The target was a beta-lactamase family protein from Tepidibacillus, possibly a single domain of it.

Target sequence: MELQGIVYTPDMVLGEKRKGLKICYVTDTRPINELIEFVSDSELLIAEGMYPTDDYLQKAEQNKHMLISEAAWLARKGNVKELWLTHFSPSLANPEEYIEQASAIFINTQMGEERKTISLRFPD

Starting minibinder sequence: RRARRSRFVYPVEVRLLDRGRPRAERVEIRPDRPISLSELINLVLRELSRRLAGSGLRIPVVFEINPGDARALQ

Backbone model:
């Protein structure tokens, strides 16, 4: 996947020592417990939401993918700042219909899109 | 080819979760101009894809970016 929408402010460029930014890209996996620490405290989690509901849990397990709810659960357990859902099943006609359900689990959930932008600042 | 036209270096620590096990990689991106975070991440993903292309592995990736480590080169 290409991340063309992430925009960083100019103060990122210079050699001043600041706390790093953590950005996680999580696809093609089940929501294993090791991922919680792995994504912990990230500024942005970009995660798959291959399947929309618990009805698909067996398929998600077989194909090593995540439900939308599992991606949101991971974002919450990892205390991330923002979640972008990507990599929806091609058979899912309207993935945006499930964003409210994901937001009920983790409020800062958005659809990932080509050309979506985010402005990140290093913490002071 | 030598990177003598490179004027900047962006070291990026990358953590991979290979079959549930963390693995660390270090990638240096050496552009001829300052680049955005989006460009940096795309270049790192491209480099990782190149390193992994022969394996067929699909693995979660974490980028830890410290732009204070970026340096201008003479």
């Amino acid at each position: 996947m290409e991340l063309q929408g992430i925009v960083y402010t100019p103060d990122m460029v210079l050699g001043e020592k600041r706390k790093g930014l953590k950005i996680c890209y999580v696809t093609d996996t089940r929501p294993i417990n090791e991922l919680i620490e792995f994504v912990s405290d990230s500024e942005l989690l970009i995660a798959e939401g291959m399947y929309p509901t618990d009805d698909y849990l067996q398929k998600a397990e077989q194909n090593k993918h995540m439900l939308i709810s599992e991606a949101a659960w991971l974002a919450r357990k990892g205390n991330v700042k923002e979640l972008w859902l990507t990599h929806f099943s091609p058979s899912l006609a309207n993935p945006e219909e499930y964003i409210e359900q994901a937001s009920a689990i983790f409020i800062n959930t958005q659809m990932g899109e080509e050309r979506k932008t985010i402005s990140l600042r290093f913490p002071d | 080819r030598r990177a003598r036209r490179s004027r900047f270096v962006y070291p990026v620590e990358v953590r991979l979760l290979d079959r549930g096990r963390p693995r660390a990689e270090r990638v240096e991106i050496r552009p001829d101009r300052p680049i955005s975070l989006s460009e940096l991440i795309n270049l790192v993903l491209r480099e990782l894809s190149r390193r992994l292309a022969g394996s067929g592995l699909r693995i979660p990736v974490v980028f830890e970016i410290n732009p204070g480590d970026a340096r201008a080169l003479q």

All structures and statements about binding here came from computation, and none was measured in the laboratory.

The first mutant carried Val62Ala in the binder's third strand, where valine had rested against the target's Lys22, Cys24 and Phe38. The predicted gain was large, and this became the best design so far. Alanine kept only the Phe38 contact, while the binder shifted and its Pro60 also reached that ring. The smaller side chain probably let the strand settle more comfortably against the target.

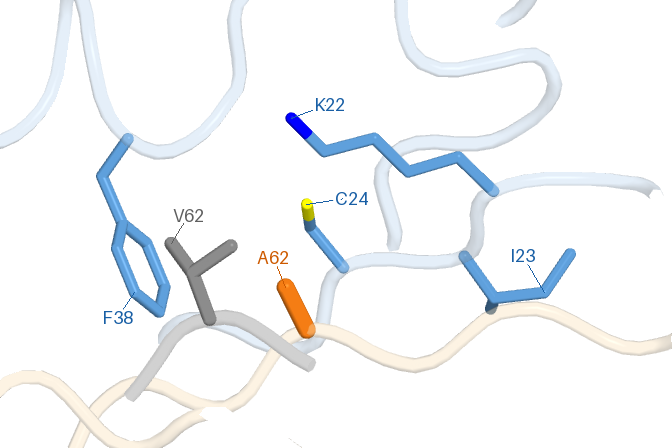
Val62Ala, with the old side chain in gray, the new one in orange and target Lys22, Ile23, Cys24 and Phe38 in blue. Only one of the repeated predictions is pictured each time, with dashes for its possible hydrogen bonds; a bond that most other predictions lack is treated as absent in the text.

Arg2Pro/Ser36Thr/Glu64Phe/Ala70Ile followed. Only Glu64, in the third strand, had held a steady contact, lying against target Gly20 and hydrogen bonding to its backbone. Computed binding went up, and all four substitutions were kept. Phe64 lay against target Lys22, whose long hydrocarbon stem can suit an aromatic ring, and a shift in pose relieved the closeness of that lysine to the binder's like-charged Arg15. The other new residues made no steady contact, but no single substitution could be credited.

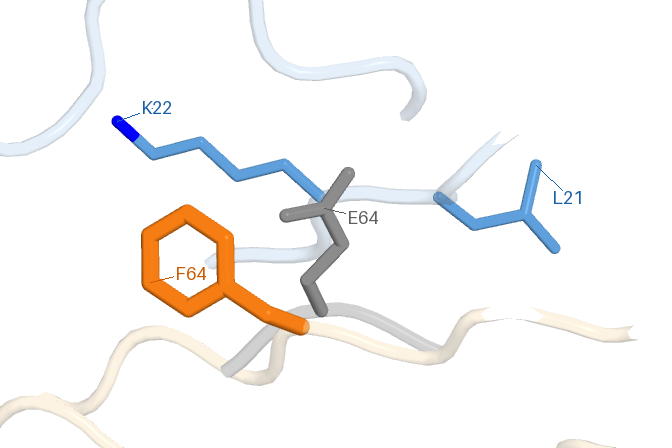
Glu64Phe near target Leu21 and Lys22, with the old binder laid onto the new pose.

In Ser38Glu/Ile70Tyr, the helical serine had hydrogen bonded to the backbone of target Ile118, and the loop isoleucine had lacked a steady partner. Predicted binding was essentially unchanged, and neither substitution was retained. Glu38 only grazed the target's first three residues, while Tyr70 met its Tyr8 and Pro10. The new packing may have offset the lost hydrogen bond, or neither may have mattered much.

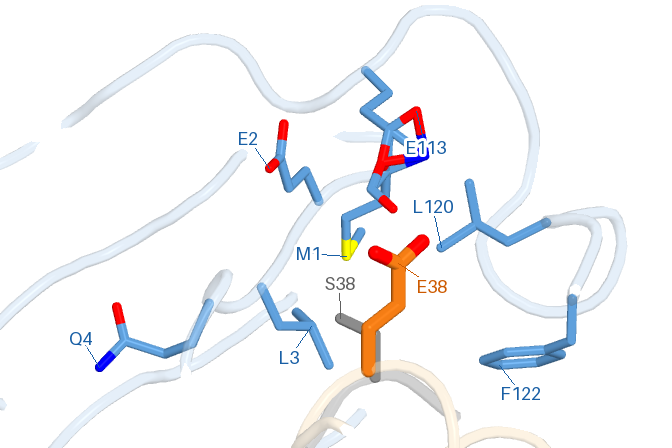
Ser38Glu near target Met1, Glu2, Leu3 and Gln4, with the old binder laid onto the new pose.

Phe63Asn/Ile65Val/Asp69Phe/Ile70Val altered two strand residues and two loop residues that had no steady contacts. Phe63 had paired its backbone with target Ile23 and leaned on that side chain, while Ile65 had paired with target Leu21. The predicted effect was negative, and the mutant was dropped. The binder adopted a different pose, with Asn63 brushing target Glu114 and Ser119, and Val65 against Trp84. Losing the hydrophobic ring may have undermined the strand pairing, although this was not tested alone.

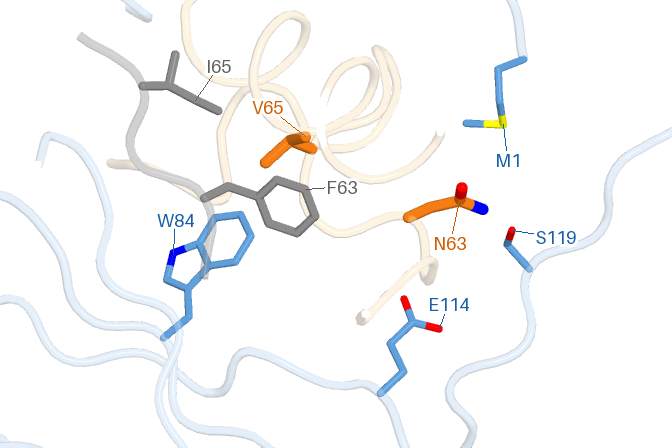
Phe63Asn/Ile65Val near target Trp84, Glu114 and Ser119, with the old binder laid onto the new pose.

Pro67Trp replaced a loop proline that had lightly touched target Lys19 and Gly20. Computed binding went down sharply, so proline stayed. Tryptophan lay against target Lys17 in a different binding arrangement. Its bulk, or the loss of proline's backbone constraint, may have disturbed the turn out of the third strand.

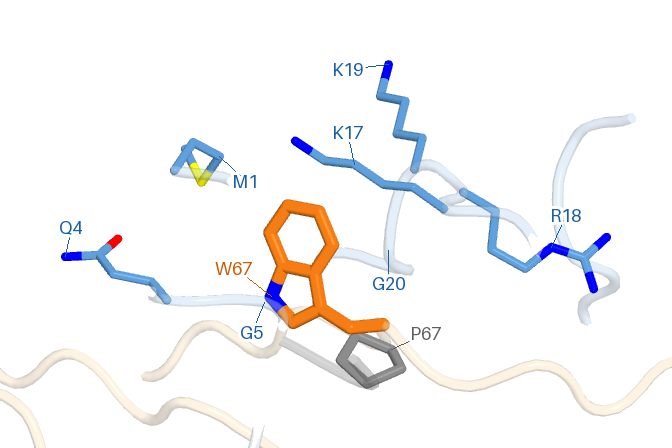
Pro67Trp beside target Lys17, Arg18, Lys19 and Gly20.

Pro22Ile changed a residue of the binder's second strand that had made no steady target contact. The substitution was predicted to be helpful and joined the best design so far. Isoleucine reached target Phe38, plausibly adding hydrophobic cover to the ring while also suiting a strand better than proline. Farther away, binder Pro67 met target Phe122, binder Ile70 met target Pro10, and binder Asp69 formed a salt bridge with target Lys17.

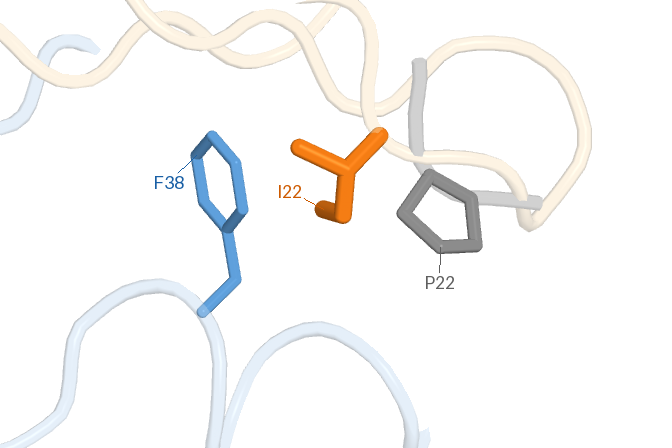
Pro22Ile beside target Phe38.

The next mutant was Leu16Trp/Pro34Met/Ala62Ile/Ile65Met. Leu16 had skimmed target Phe38, Ala62 had rested on it, Pro34 had contacted target Thr9, and Ile65 had paired with target Leu21. A large predicted loss ruled it out. Trp16 still only skimmed the ring, Met34 lost its partner, and Met65 kept the pairing while adding target Phe122. Ile62 touched target Lys22, Cys24 and Phe38, as valine had, and the pose shifted. Renewed crowding there was a plausible cause, though the other substitutions could have contributed.

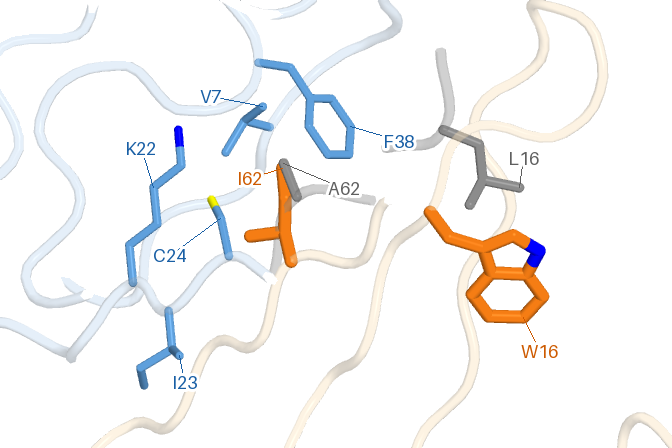
Ala62Ile and Leu16Trp with target Lys22, Ile23, Cys24 and Phe38.

Asn66Thr exchanged a loop residue in glancing contact with target Arg18 and Gly20. It was predicted to be harmless but was not adopted. Threonine still brushed Gly20, and binder Asp69 lost its salt bridge to target Lys17, suggesting that this bridge contributed little.

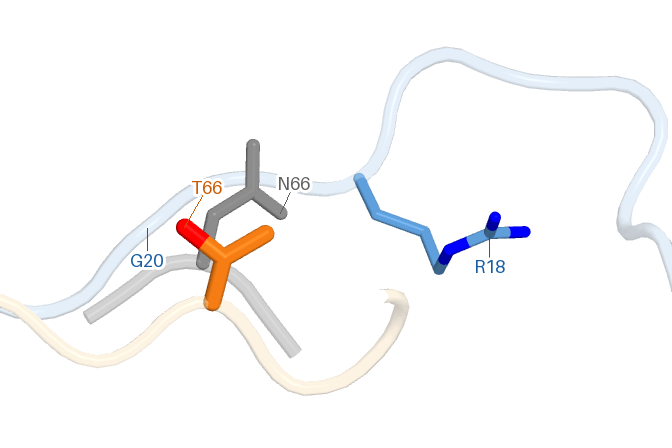
Asn66Thr beside target Arg18 and Gly20.

With Arg71Tyr, the residue replaced was a loop arginine at the fringe of target Pro10. Computed binding held about level, and arginine remained. Tyrosine was equally peripheral, so the chemistry here seemed unimportant. The Asp69 salt bridge and the contact of binder Ile70 with target Pro10 both disappeared without evident cost.

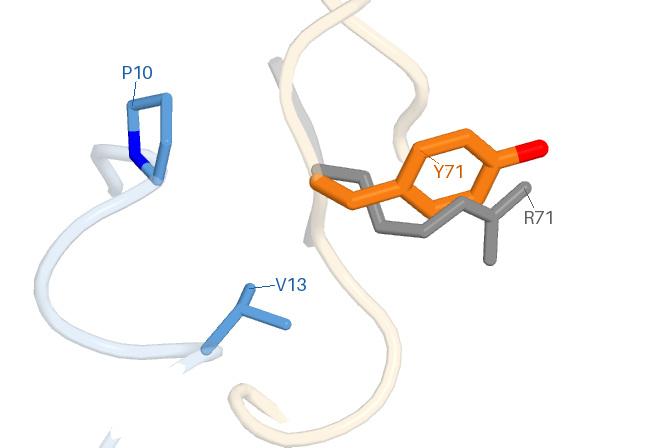
Arg71Tyr near target Pro10 and Val13.

Ser38Ala removed a hydroxyl from the binder's helix, where serine by then made only faint contact with target Lys116 and Ile118. There was no clear predicted gain or loss, and serine was kept. Alanine had no steady partner, consistent with this position contributing little.

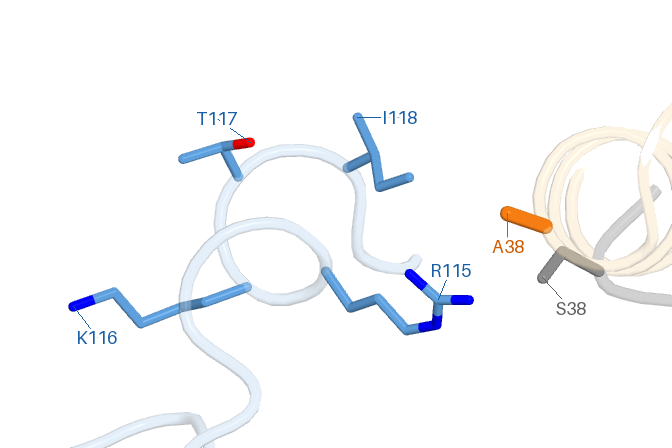
Ser38Ala near target Arg115, Lys116, Thr117 and Ile118.

Ala62Phe placed an aromatic ring where alanine had touched target Phe38. Predicted binding was greatly reduced, and the substitution was rejected. Phenylalanine contacted target Lys22, Cys24 and Phe38, and the binder shifted. Valine, isoleucine and phenylalanine had thus all touched more of the target than alanine, yet all appeared in poorer designs, which suggested that space here was tight.

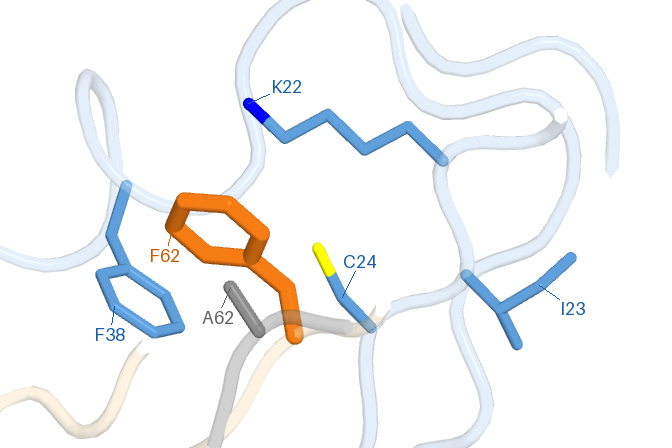
Ala62Phe against target Lys22, Ile23, Cys24 and Phe38.

Asn66Pro returned to the asparagine lying loosely beside target Arg18 and Gly20. The predicted effect was strongly negative, so asparagine stayed. Proline made only slight contact with target Tyr8, Gly20 and Phe122, and the pose shifted, bringing binder Pro67 against target Lys19 and Gly20. Since threonine had been tolerated, the likely problem was proline's rigid backbone or missing amide hydrogen immediately after the paired strand.

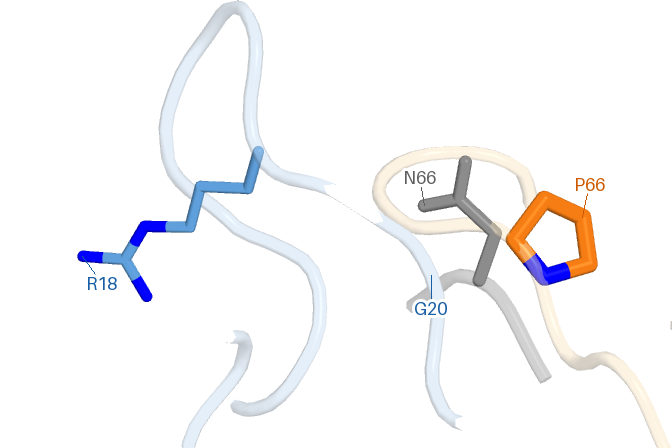
Asn66Pro beside target Arg18 and Gly20.

In Phe64Gln/Ala72Phe, the original phenylalanine had lain along target Lys22 and the loop alanine against target Pro10. The pair was predicted to be harmful and was discarded. Gln64 merely brushed target Gly20, Leu21 and Lys22, Phe72 met target Thr9, and binder Phe8, Tyr10 and Pro34 lost contacts with target residues 8 to 10. The result fitted a preference for a ring at position 64 without isolating it.

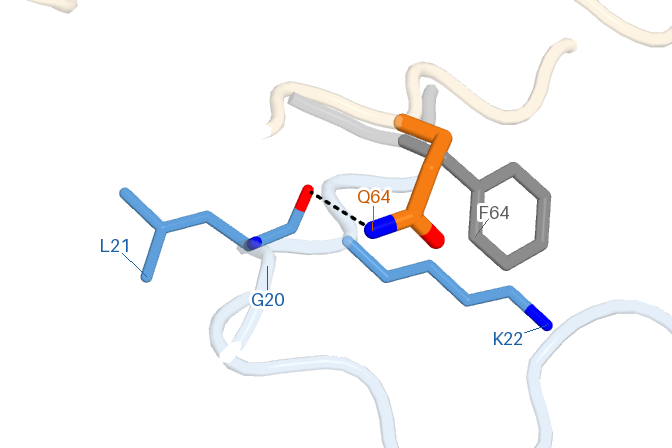
Phe64Gln beside target Gly20, Leu21 and Lys22.

Leu17Phe/Thr36Asn replaced a first-strand leucine nestled against target Glu34, Leu35 and Phe38, along with a loop threonine just within reach of target Ile6 and Val7. Predicted binding stayed much the same, and neither was carried forward. Phe17 kept leucine's partners and added target Ile32, while Asn36 had none. The pose shifted and contacts with target Leu120 and Phe122 were lost, perhaps cancelling any benefit of the larger ring.

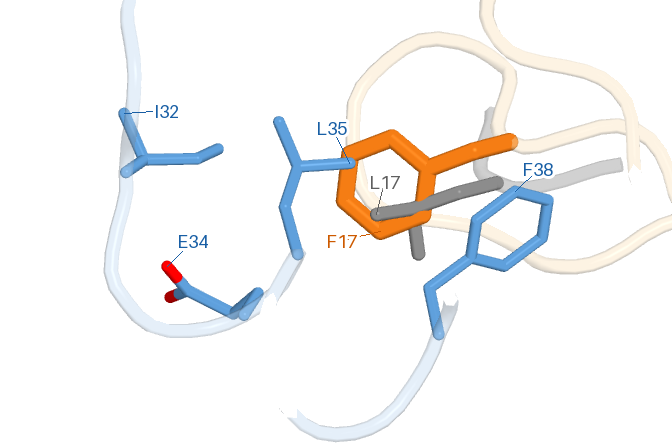
Leu17Phe against target Ile32, Glu34, Leu35 and Phe38.

Ile41Leu/Ala53Gly combined a change in the helix, where isoleucine had contacted target Ile23, with one in a loop that had no steady partner. Predicted binding was improved, and this became the best design so far. Leu41 still met Ile23, Gly53 made no steady contact, and the binder shifted so that its Phe8 and Tyr10 released target Pro10 and Tyr8. These contacts did not explain the gain, though leucine's greater preference for helices or glycine's flexibility may have played a part.

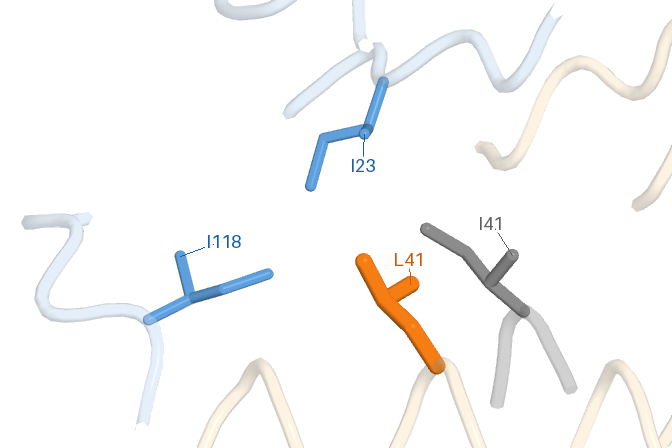
Ile41Leu near target Ile23 and Ile118.

Val14Ala shortened a first-strand residue with no steady target contact. The predicted effect was neutral, and valine was retained. The pose shifted, but alanine likewise had no partner, so there was apparently little to lose at the interface.

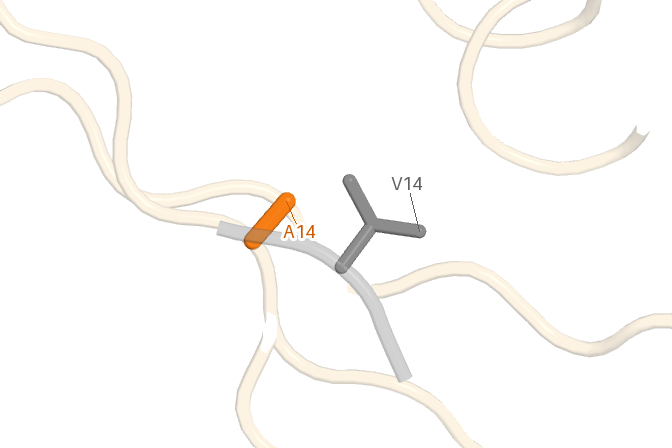
Val14Ala, with no target residue close enough to be drawn.

Val61Ala trimmed a third-strand residue whose backbone had hydrogen bonded to target Tyr25. Computed binding was about unchanged, and the substitution was not taken up. Alanine preserved the bond in a shifted pose, and binder Ile70 gained a contact with target Tyr8. The position seemed to act mainly through its backbone.

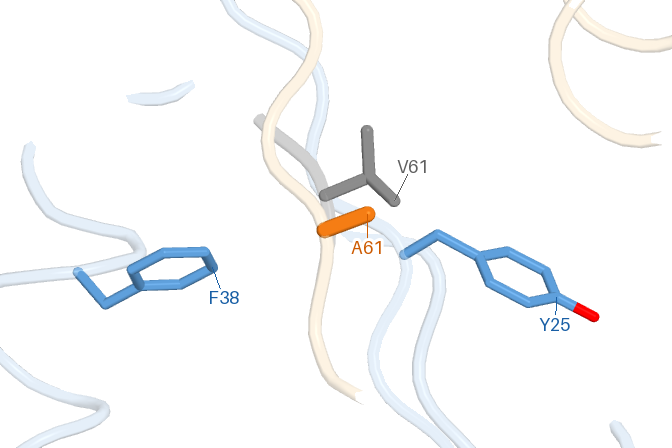
Val61Ala near target Tyr25 and Phe38.

The best design overall was the Ile41Leu/Ala53Gly mutant, which also carried Arg2Pro, Pro22Ile, Ser36Thr, Val62Ala, Glu64Phe and Ala70Ile. Its interface was modelled with confidence, and its predicted gain over the start was large.

Final sequence: RPARRSRFVYPVEVRLLDRGRIRAERVEIRPDRPITLSELLNLVLRELSRRLGGSGLRIPVAFFINPGDIRALQ

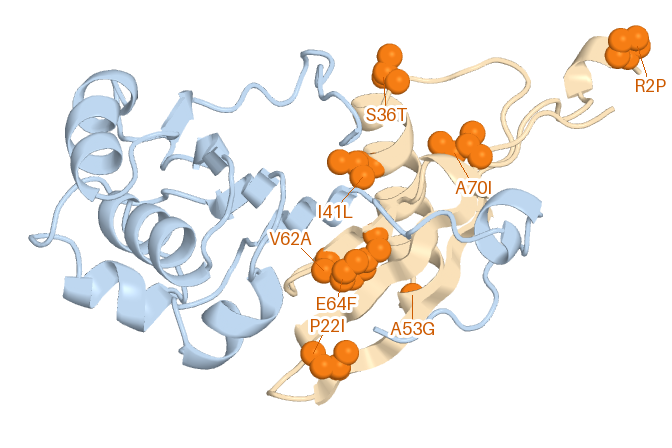
The final complex, with the target in pale blue, the binder in pale orange and side chains that differ from the start as orange spheres.

The predictions favored a binder that paired with the target's strand, using the backbones of positions 61, 63 and 65 to bond with target Tyr25, Ile23 and Leu21. Hydrophobic side chains flanked this pairing. Binder Leu37, Leu41 and Phe63 covered target Ile23, Leu45 met target Tyr25, and Phe64 lay along target Lys22. Target Phe38 was surrounded by binder Arg15, Leu17, Ile22, Pro60 and Ala62, and the clearest preferences there were for a small residue at 62 and isoleucine over proline at 22. At the edges, binder Arg58 and Asp69 formed salt bridges with target Asp28 and Arg18, although their value was not isolated, and positions 14, 38 and 71 tolerated change. The predictions argued against bulk at 62, proline at 66, tryptophan at 67 and, less certainly, polar replacements for the rings at 63 and 64.